Mutating an antibody Fv against a Bacillaceae DUF2188 domain-containing protein

The target is a DUF2188 domain-containing protein from Bacillaceae: MSRMIVTVKRGKKWANILDGNYRSSSTHLTQQDAIEVAKNRAQQKGYEHVIYRKDGTIREVNKYLPLTIQK

The starting Fv, with each chain numbered sequentially: VH: EVQLVESGGNLVQPGGSLRLSCEVSGFTIRFYYLSWVRQAPGQGLEWLSIILNSGKTHYAESVKDRFTISRPDSKNTLYLQMNSLRAEDTGTYFCARSPGGEGSGMDVWGQGTTVTVSS VL: DIQMTQSPSSLSASVGDRVTITCQASQDISDDLNWYQQKPGKAPKLLIYGADTLQTGVSSKFSGSGSGTHFTLTISSLQPEDIATYYCQQDYTPVSSFGGGTKVEIK

Here is the predicted structure of the unmutated complex.
Amino acid sequence: MSRMIVTVKRGKKWANILDGNYRSSSTHLTQQDAIEVAKNRAQQKGYEHVIYRKDGTIREVNKYLPLTIQK
Amino acid sequence: EVQLVESGGNLVQPGGSLRLSCEVSGFTIRFYYLSWVRQAPGQGLEWLSIILNSGKTHYAESVKDRFTISRPDSKNTLYLQMNSLRAEDTGTYFCARSPGGEGSGMDVWGQGTTVTVSS
Amino acid sequence: DIQMTQSPSSLSASVGDRVTITCQASQDISDDLNWYQQKPGKAPKLLIYGADTLQTGVSSKFSGSGSGTHFTLTISSLQPEDIATYYCQQDYTPVSSFGGGTKVEIK
């Protein structure tokens, strides 16, 4: 099962919804602000980040890899 | 183009079973929430069930334990399995999608399929 | 479950009239209230989501307002193509519900 975080229009605001949740984990006045917060979380977890347009279509889907550590 | 097409509506006897299908096209099904909504003849809309992009399911109390929503991984199809059908289950059944959770609405709907439960 | 009470159940108005439909929730649902238009024999069409946000491609003659428990849909100038039944729907919880509908007709 692919894990994902979504950024979607919610009323006048933009919501981030964490994997497995129904209700938003955060809301933001702009899509850019919502994307930035969700991107940070998706990068940490290696999740897909799904970004929707205002009309409900997919704008983009990003997959982030965890940091590669050489120690 | 985005489409949802319901099928499987039929005439069935009380106590019978029926499986409805909703074929999707024009979008990636796993990124959306999917719902079933019905409408009895001359009546209003009744929300029945939703399956989240995670696979979690929820049901209206009126159909809980009789209806099962599913979205098999290998198909572009949403299903509604209806068991122990009653006369009050007669109506038109729609599938619909949502891009997210609360405050998103159901932005695209199918045309509906008609179920009649009658002796 | 959350009950949605919609009023009036029907109304008749003249072409050009401003029409207002109300929806009341049995508990606070924030702004998680959506409005749909349904013409006879057709699937519902989303008009307004999140209480006040116009869906892409929907005429700006439709507007929504409210939060908490009281919500309104307004049609600024009623036209023959607006003859339909209008429904509110809460999606505050994953267990959703619709109002009973408001049938709008032309006098």

All structures and effects described here are computed predictions, not measurements.

Round 1 tries heavy R30I, and the design ranks about the same. The arginine in CDR-H1 forms a salt bridge with target E48, whereas isoleucine only grazes target M4. Light D32 also loses its bridge to target R23. The E48 pairing therefore seems dispensable, but with nothing gained, the starting design stays.

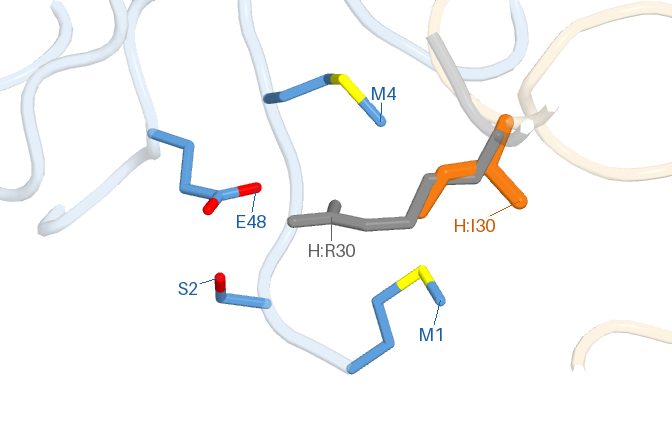
Heavy R30I near target M4 and E48, with the old side chain in gray, the new one in orange and target residues in blue. Throughout, dashed lines are the polar contacts of just the one model drawn; only those that persist from model to model count as bonds in the text.

Round 2 combines heavy R30N, heavy G103E and light D91V, and computed binding goes down sharply. Beforehand, heavy R30 pairs with target E48, heavy G103 lies at the edge of target R10 and G11, and the light D91 backbone hydrogen-bonds to target Y22. The variant cannot be placed reliably on the target, and no single mutation can be blamed. All three are dropped.

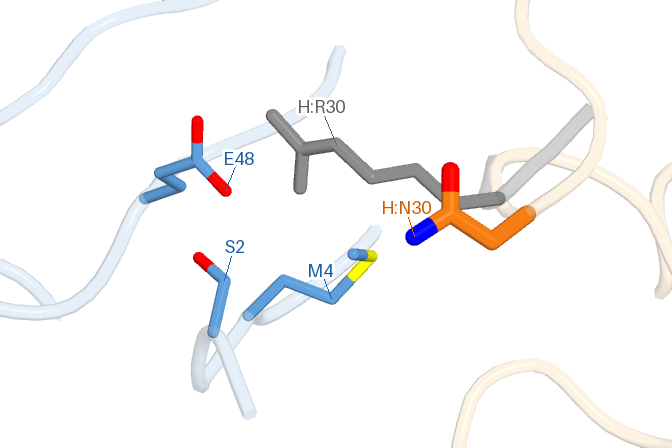
Heavy R30N near target S2, M4 and E48, with the variant overlaid on the earlier design's pose.

With heavy N53Y in round 3, the Fv is a much better predicted binder. Asparagine at this CDR-H2 position rests against target M4 alone, while tyrosine extends to V6 and D19. Next door, heavy S54 gains a hydrogen bond to the target D19 backbone. The broad ring probably covers the nonpolar strand surface at M4 and V6 in a way a small amide cannot. This becomes the best design so far.

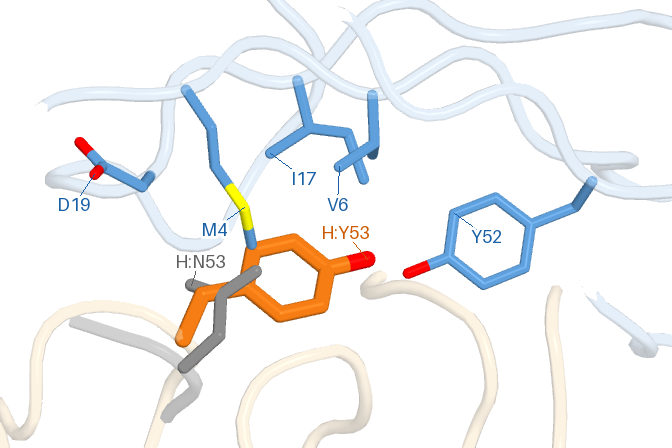
Heavy N53Y with target M4, V6 and D19.

Round 4 adds heavy S54N, light T53S and light D91T, and the result ranks far better. Heavy N54 stays against target D19 but lacks the serine's hydrogen bond. Light S53, in CDR-L2, hydrogen-bonds to the backbone of target G11, where threonine bonded to that of K12. Light T91 keeps the backbone bond to target Y22 while shedding a charge. Elsewhere, heavy E102 gains contacts with target R10 and Y22, and heavy Y33 loses hydrogen bonds. The credit cannot be divided, and all three mutations carry forward.

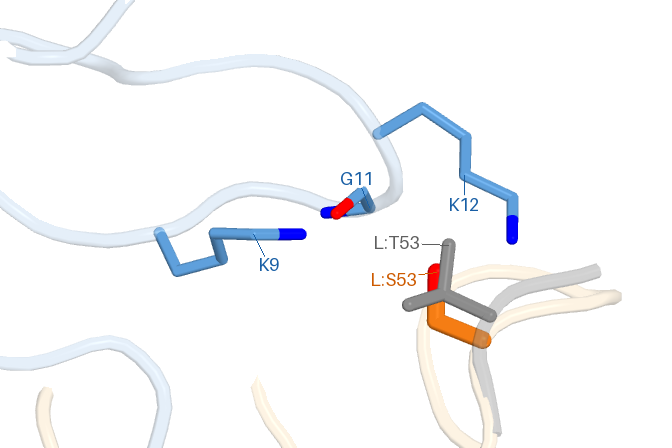
Light T53S beside target K9, G11 and K12.

Round 5 makes the reversion heavy Y53N, and computed binding falls steeply. The tyrosine spans target M4, V6 and D19, and without it the prediction settles on no dependable arrangement. The ring evidently still matters alongside the newer mutations, so it stays.

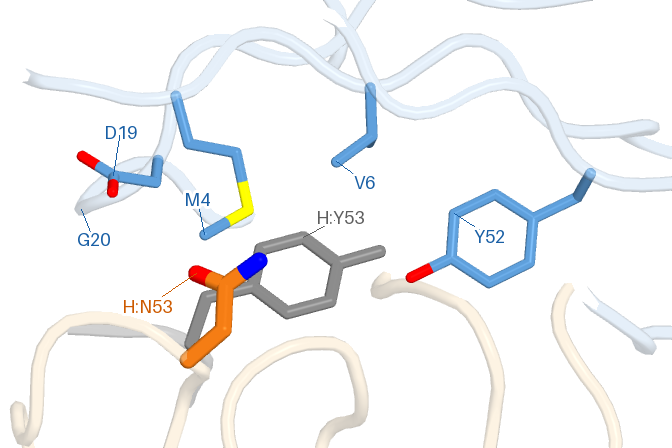
Heavy Y53N near target M4, V6 and D19.

Light D32E, in round 6, gives a better predicted binder. Both acids at this CDR-L1 position form salt bridges with target R10 and R23, but glutamate also lies against R10. Its extra methylene plausibly gives a more comfortable reach to the arginines, outweighing a few contacts lost elsewhere. This is now the best design so far.

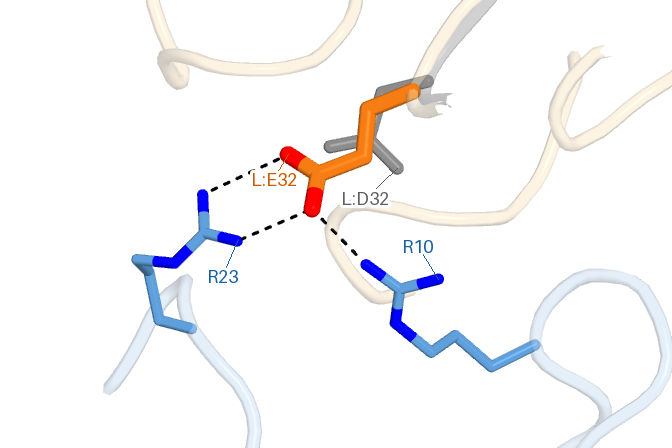
Light D32E with target R10 and R23.

In round 7, heavy Y32W ranks far worse. The CDR-H1 tyrosine sits against target Y52 and I58 and hydrogen-bonds to the G56 backbone. Tryptophan touches Y52 and G56 but gives up I58 and the hydrogen bond, and light D31 loses its bridge to target R10. A bigger ring apparently cannot replace the well-placed hydroxyl, so tyrosine remains.

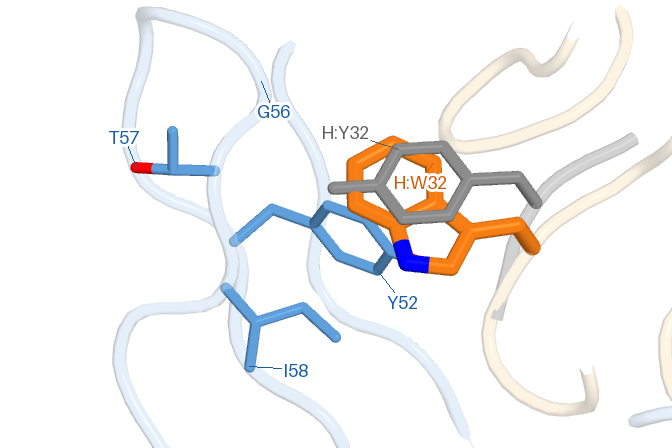
Heavy Y32W among target Y52, G56 and I58.

Round 8 tests heavy G103Y, and computed binding drops a long way. This CDR-H3 glycine makes a backbone-to-backbone hydrogen bond with target G11. Tyrosine leans on target R10 instead, while light D31 loses its salt bridge to that arginine and light E32 its close packing. The ring likely crowds a spot the light chain's acids use better. Glycine is kept.

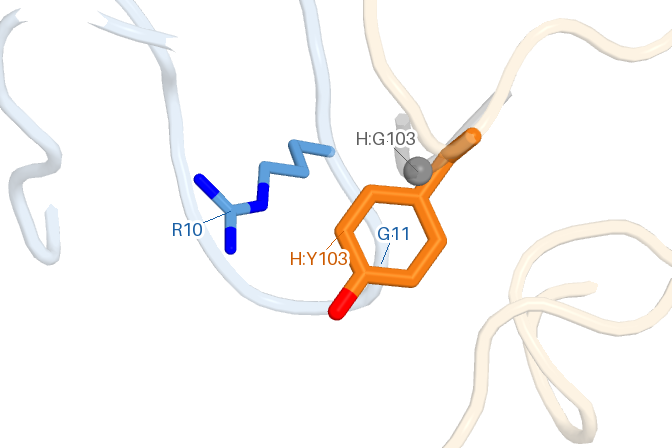
Heavy G103Y beside target R10 and G11.

Heavy G101D makes a much poorer predicted binder in round 9. The glycine, also in CDR-H3, just brushes target I17 and Y22. Aspartate contacts I17 and forms a salt bridge with target R10, which looks attractive. However, heavy E102 loses its own bridge to R10, and heavy Y33 and L52 come away from target Y22. The new side chain seems to displace better interactions, and it is discarded.

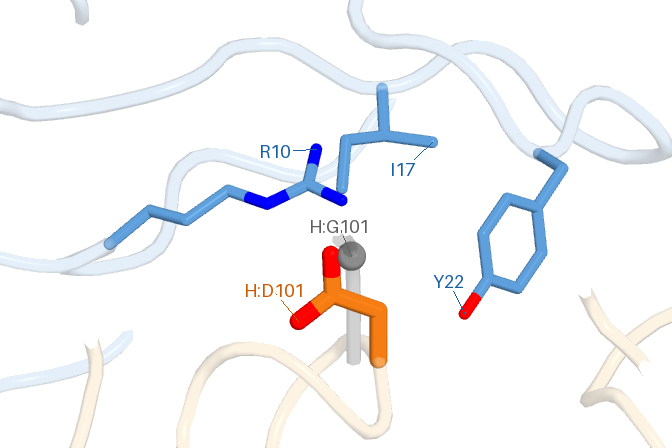
Heavy G101D with target R10, I17 and Y22.

Round 10 brings heavy E102Y, which ranks much worse. Glutamate here bridges target R10 and R23, lies against Y22 and R23, and hydrogen-bonds to both the side chain and backbone of S24. Tyrosine retains only the Y22 contact. A neutral ring presumably cannot stand in for a carboxylate among these arginines, so E102 stays.

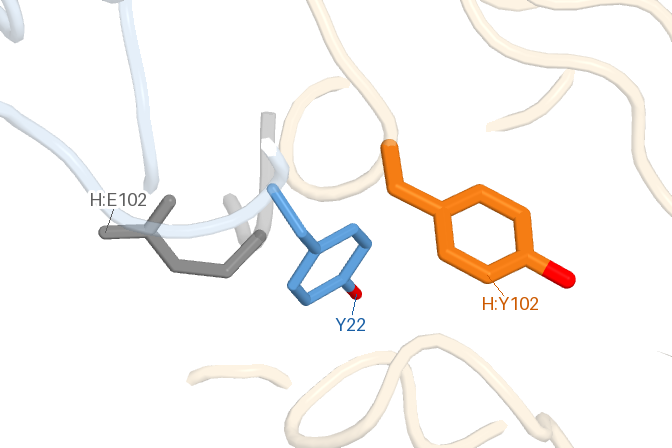
Heavy E102Y near target Y22, with the old binder overlaid on the new pose.

Computed binding goes down heavily with heavy L52E in round 11. The CDR-H2 leucine rests on target Y22, and the glutamate variant has no trustworthy pose to inspect. A likely reason is that a charge suits this aromatic contact poorly, even on a target that welcomes acids elsewhere. Leucine is retained.

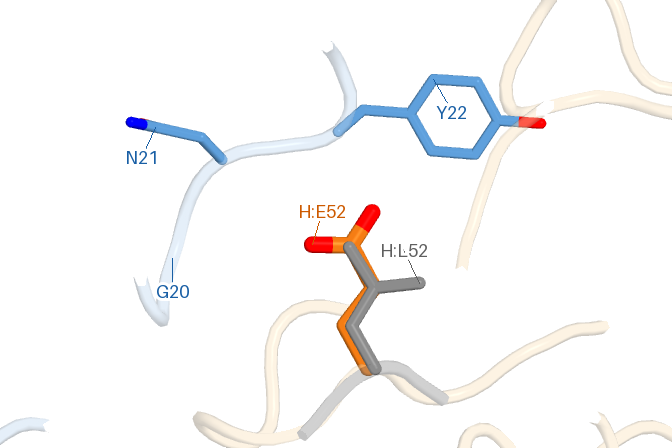
Heavy L52E near target G20, N21 and Y22.

Round 12 tries heavy G101L, a far poorer predicted binder. Glycine sits lightly by target I17 and Y22, and with leucine the placement of the Fv becomes uncertain. Since both a charged and a greasy side chain fare badly here, the loop probably needs glycine's small size or backbone freedom. The mutation is dropped.

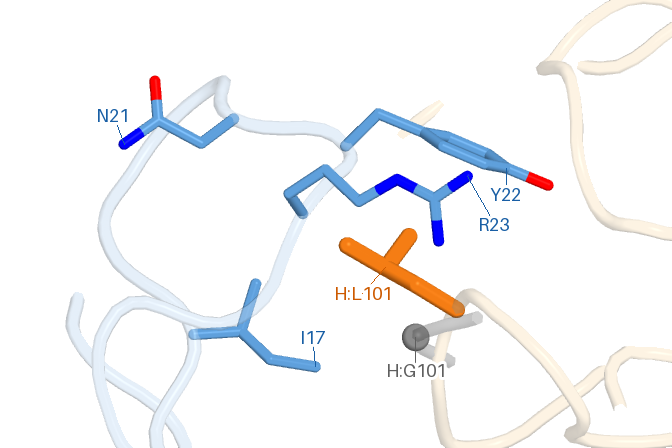
Heavy G101L near target I17, Y22 and R23.

In round 13, heavy Y32N sends computed binding sharply down. Asparagine hardly reaches target Y52, and the tyrosine's I58 contact and G56 hydrogen bond are gone. Together with the tryptophan result, this suggests the site wants tyrosine's particular length and shape. Y32 stays.

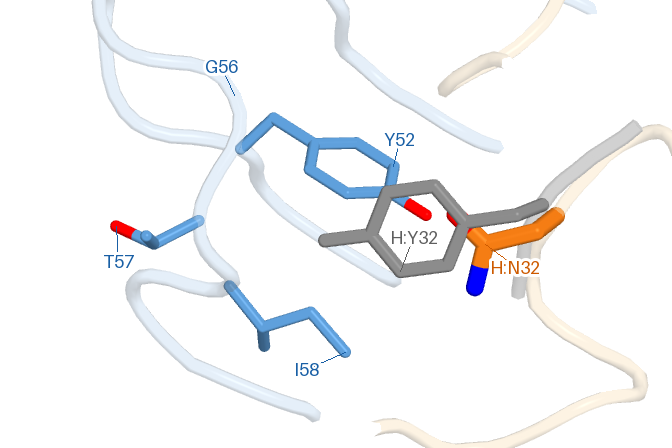
Heavy Y32N with target Y52, G56 and I58.

Light S53R, in round 14, ranks far worse. In the best design so far, serine nestles against target G11 and hydrogen-bonds to the backbone of G11 and K12. Arginine only skims those residues, and light D31 loses its bridge to target R10. A long, positive side chain is probably a poor match for this tight, basic loop, so serine is kept.

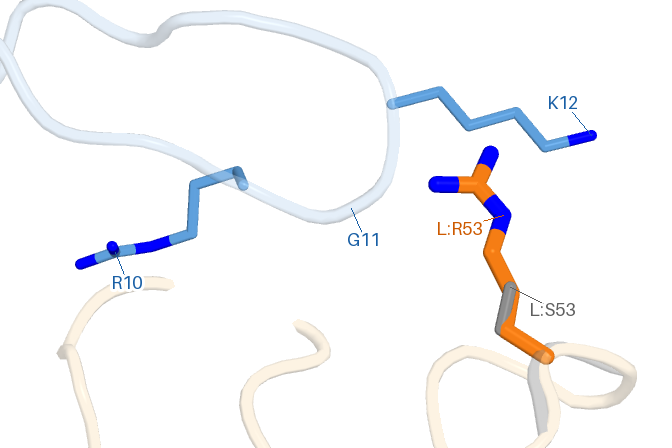
Light S53R near target R10, G11 and K12, with the old binder overlaid on the new pose.

Round 15 tests heavy Y53T and yields a much poorer predicted binder. In place of tyrosine's spread over target M4, V6 and D19, threonine makes glancing contact with M4 and G20, and heavy N54 slips off D19. Like asparagine, it appears too small to cover the patch, and it is not adopted.

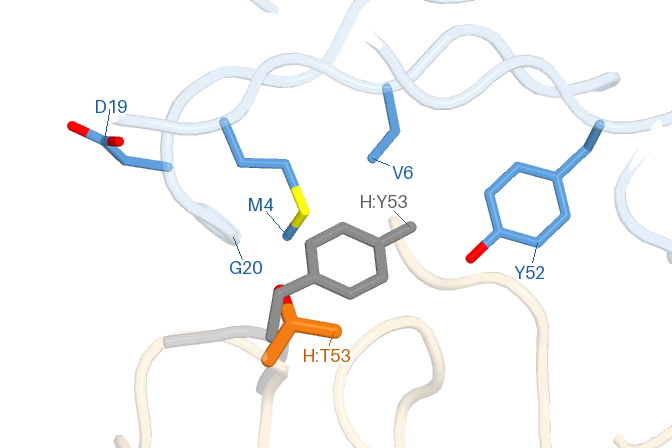
Heavy Y53T near target M4, V6, D19 and G20.

Round 16 combines heavy F31Y, heavy D107S and light D52S, and computed binding goes down by a large margin. In CDR-H1, heavy Y31 keeps phenylalanine's contacts with target M4, V50, I58 and V61 and adds a hydrogen bond to E48. Heavy S107 loses the aspartate's faint contact with target D55 and G56, while light position 52 stays at the fringe of target K12. Elsewhere, heavy E102 loses its bridges to target R10 and R23, and heavy L52 leaves target Y22. Those losses may explain the drop, but which mutation causes them is unclear. None is kept.

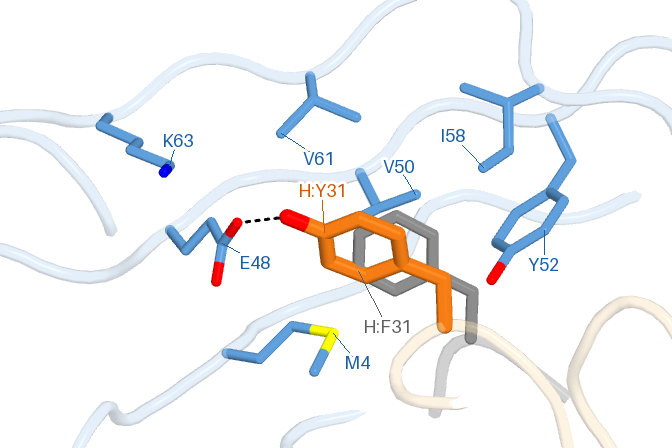
Heavy F31Y among target M4, E48, V50, I58 and V61.

Heavy F31W ranks far worse in round 17. Tryptophan meets the same target residues as phenylalanine, M4, V50, I58 and V61, and preserves the backbone hydrogen bond to Y52. Light S53 loses its bond to target K12, but the contacts do not really explain so large a drop. Phenylalanine stays.

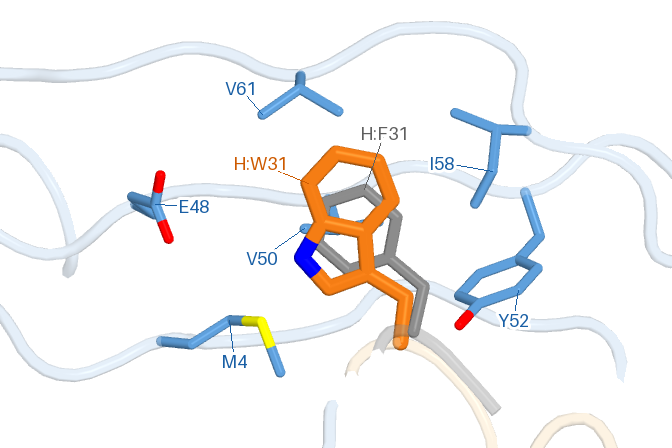
Heavy F31W among target M4, V50, Y52, I58 and V61.

The best design overall comes from round 6 and carries heavy N53Y and S54N with light D32E, T53S and D91T. It ranks far better than the start, and its interface is predicted with confidence. Its sequence is: VH: EVQLVESGGNLVQPGGSLRLSCEVSGFTIRFYYLSWVRQAPGQGLEWLSIILYNGKTHYAESVKDRFTISRPDSKNTLYLQMNSLRAEDTGTYFCARSPGGEGSGMDVWGQGTTVTVSS VL: DIQMTQSPSSLSASVGDRVTITCQASQDISDELNWYQQKPGKAPKLLIYGADSLQTGVSSKFSGSGSGTHFTLTISSLQPEDIATYYCQQTYTPVSSFGGGTKVEIK

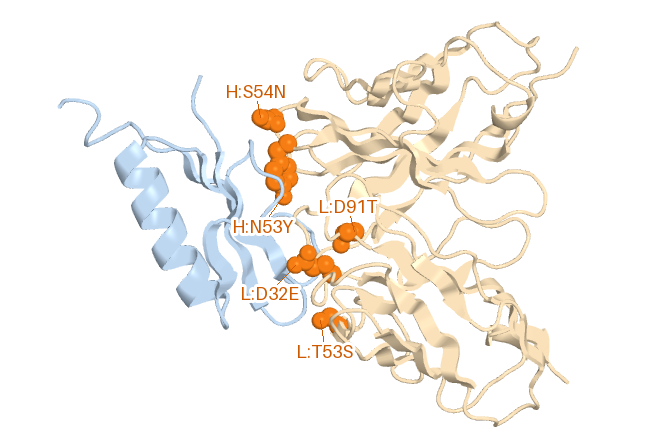
The final complex, with the target in pale blue, the binder in pale orange and the side chains that differ from the start as orange spheres.

Against this target, the predictions favor well-fitted aromatic rings on the nonpolar strand surface and the loop beside it: tyrosine at heavy 53 over target M4 and V6, phenylalanine at heavy 31 against target M4, V50, I58 and V61, and tyrosine at heavy 32 reaching target Y52 and G56. They favor acids around target R10 and R23, supplied by heavy E102, light D31 and light position 32, where glutamate outranks aspartate. Target Y22 appears to want a nonpolar neighbor such as heavy L52, and the target loop at G11 and K12 a small hydrogen-bonding one such as light S53. Heavy 30 looks more tolerant.

The changes to avoid, by these predictions, are replacing the glycines at heavy 101 and 103, enlarging the rings at heavy 31 and 32, shrinking those at heavy 32 and 53, removing the acid at heavy 102, and putting an acid at heavy 52 or an arginine at light 53. Even a new salt bridge can lower computed binding when it comes at the expense of the existing network around the target's arginines.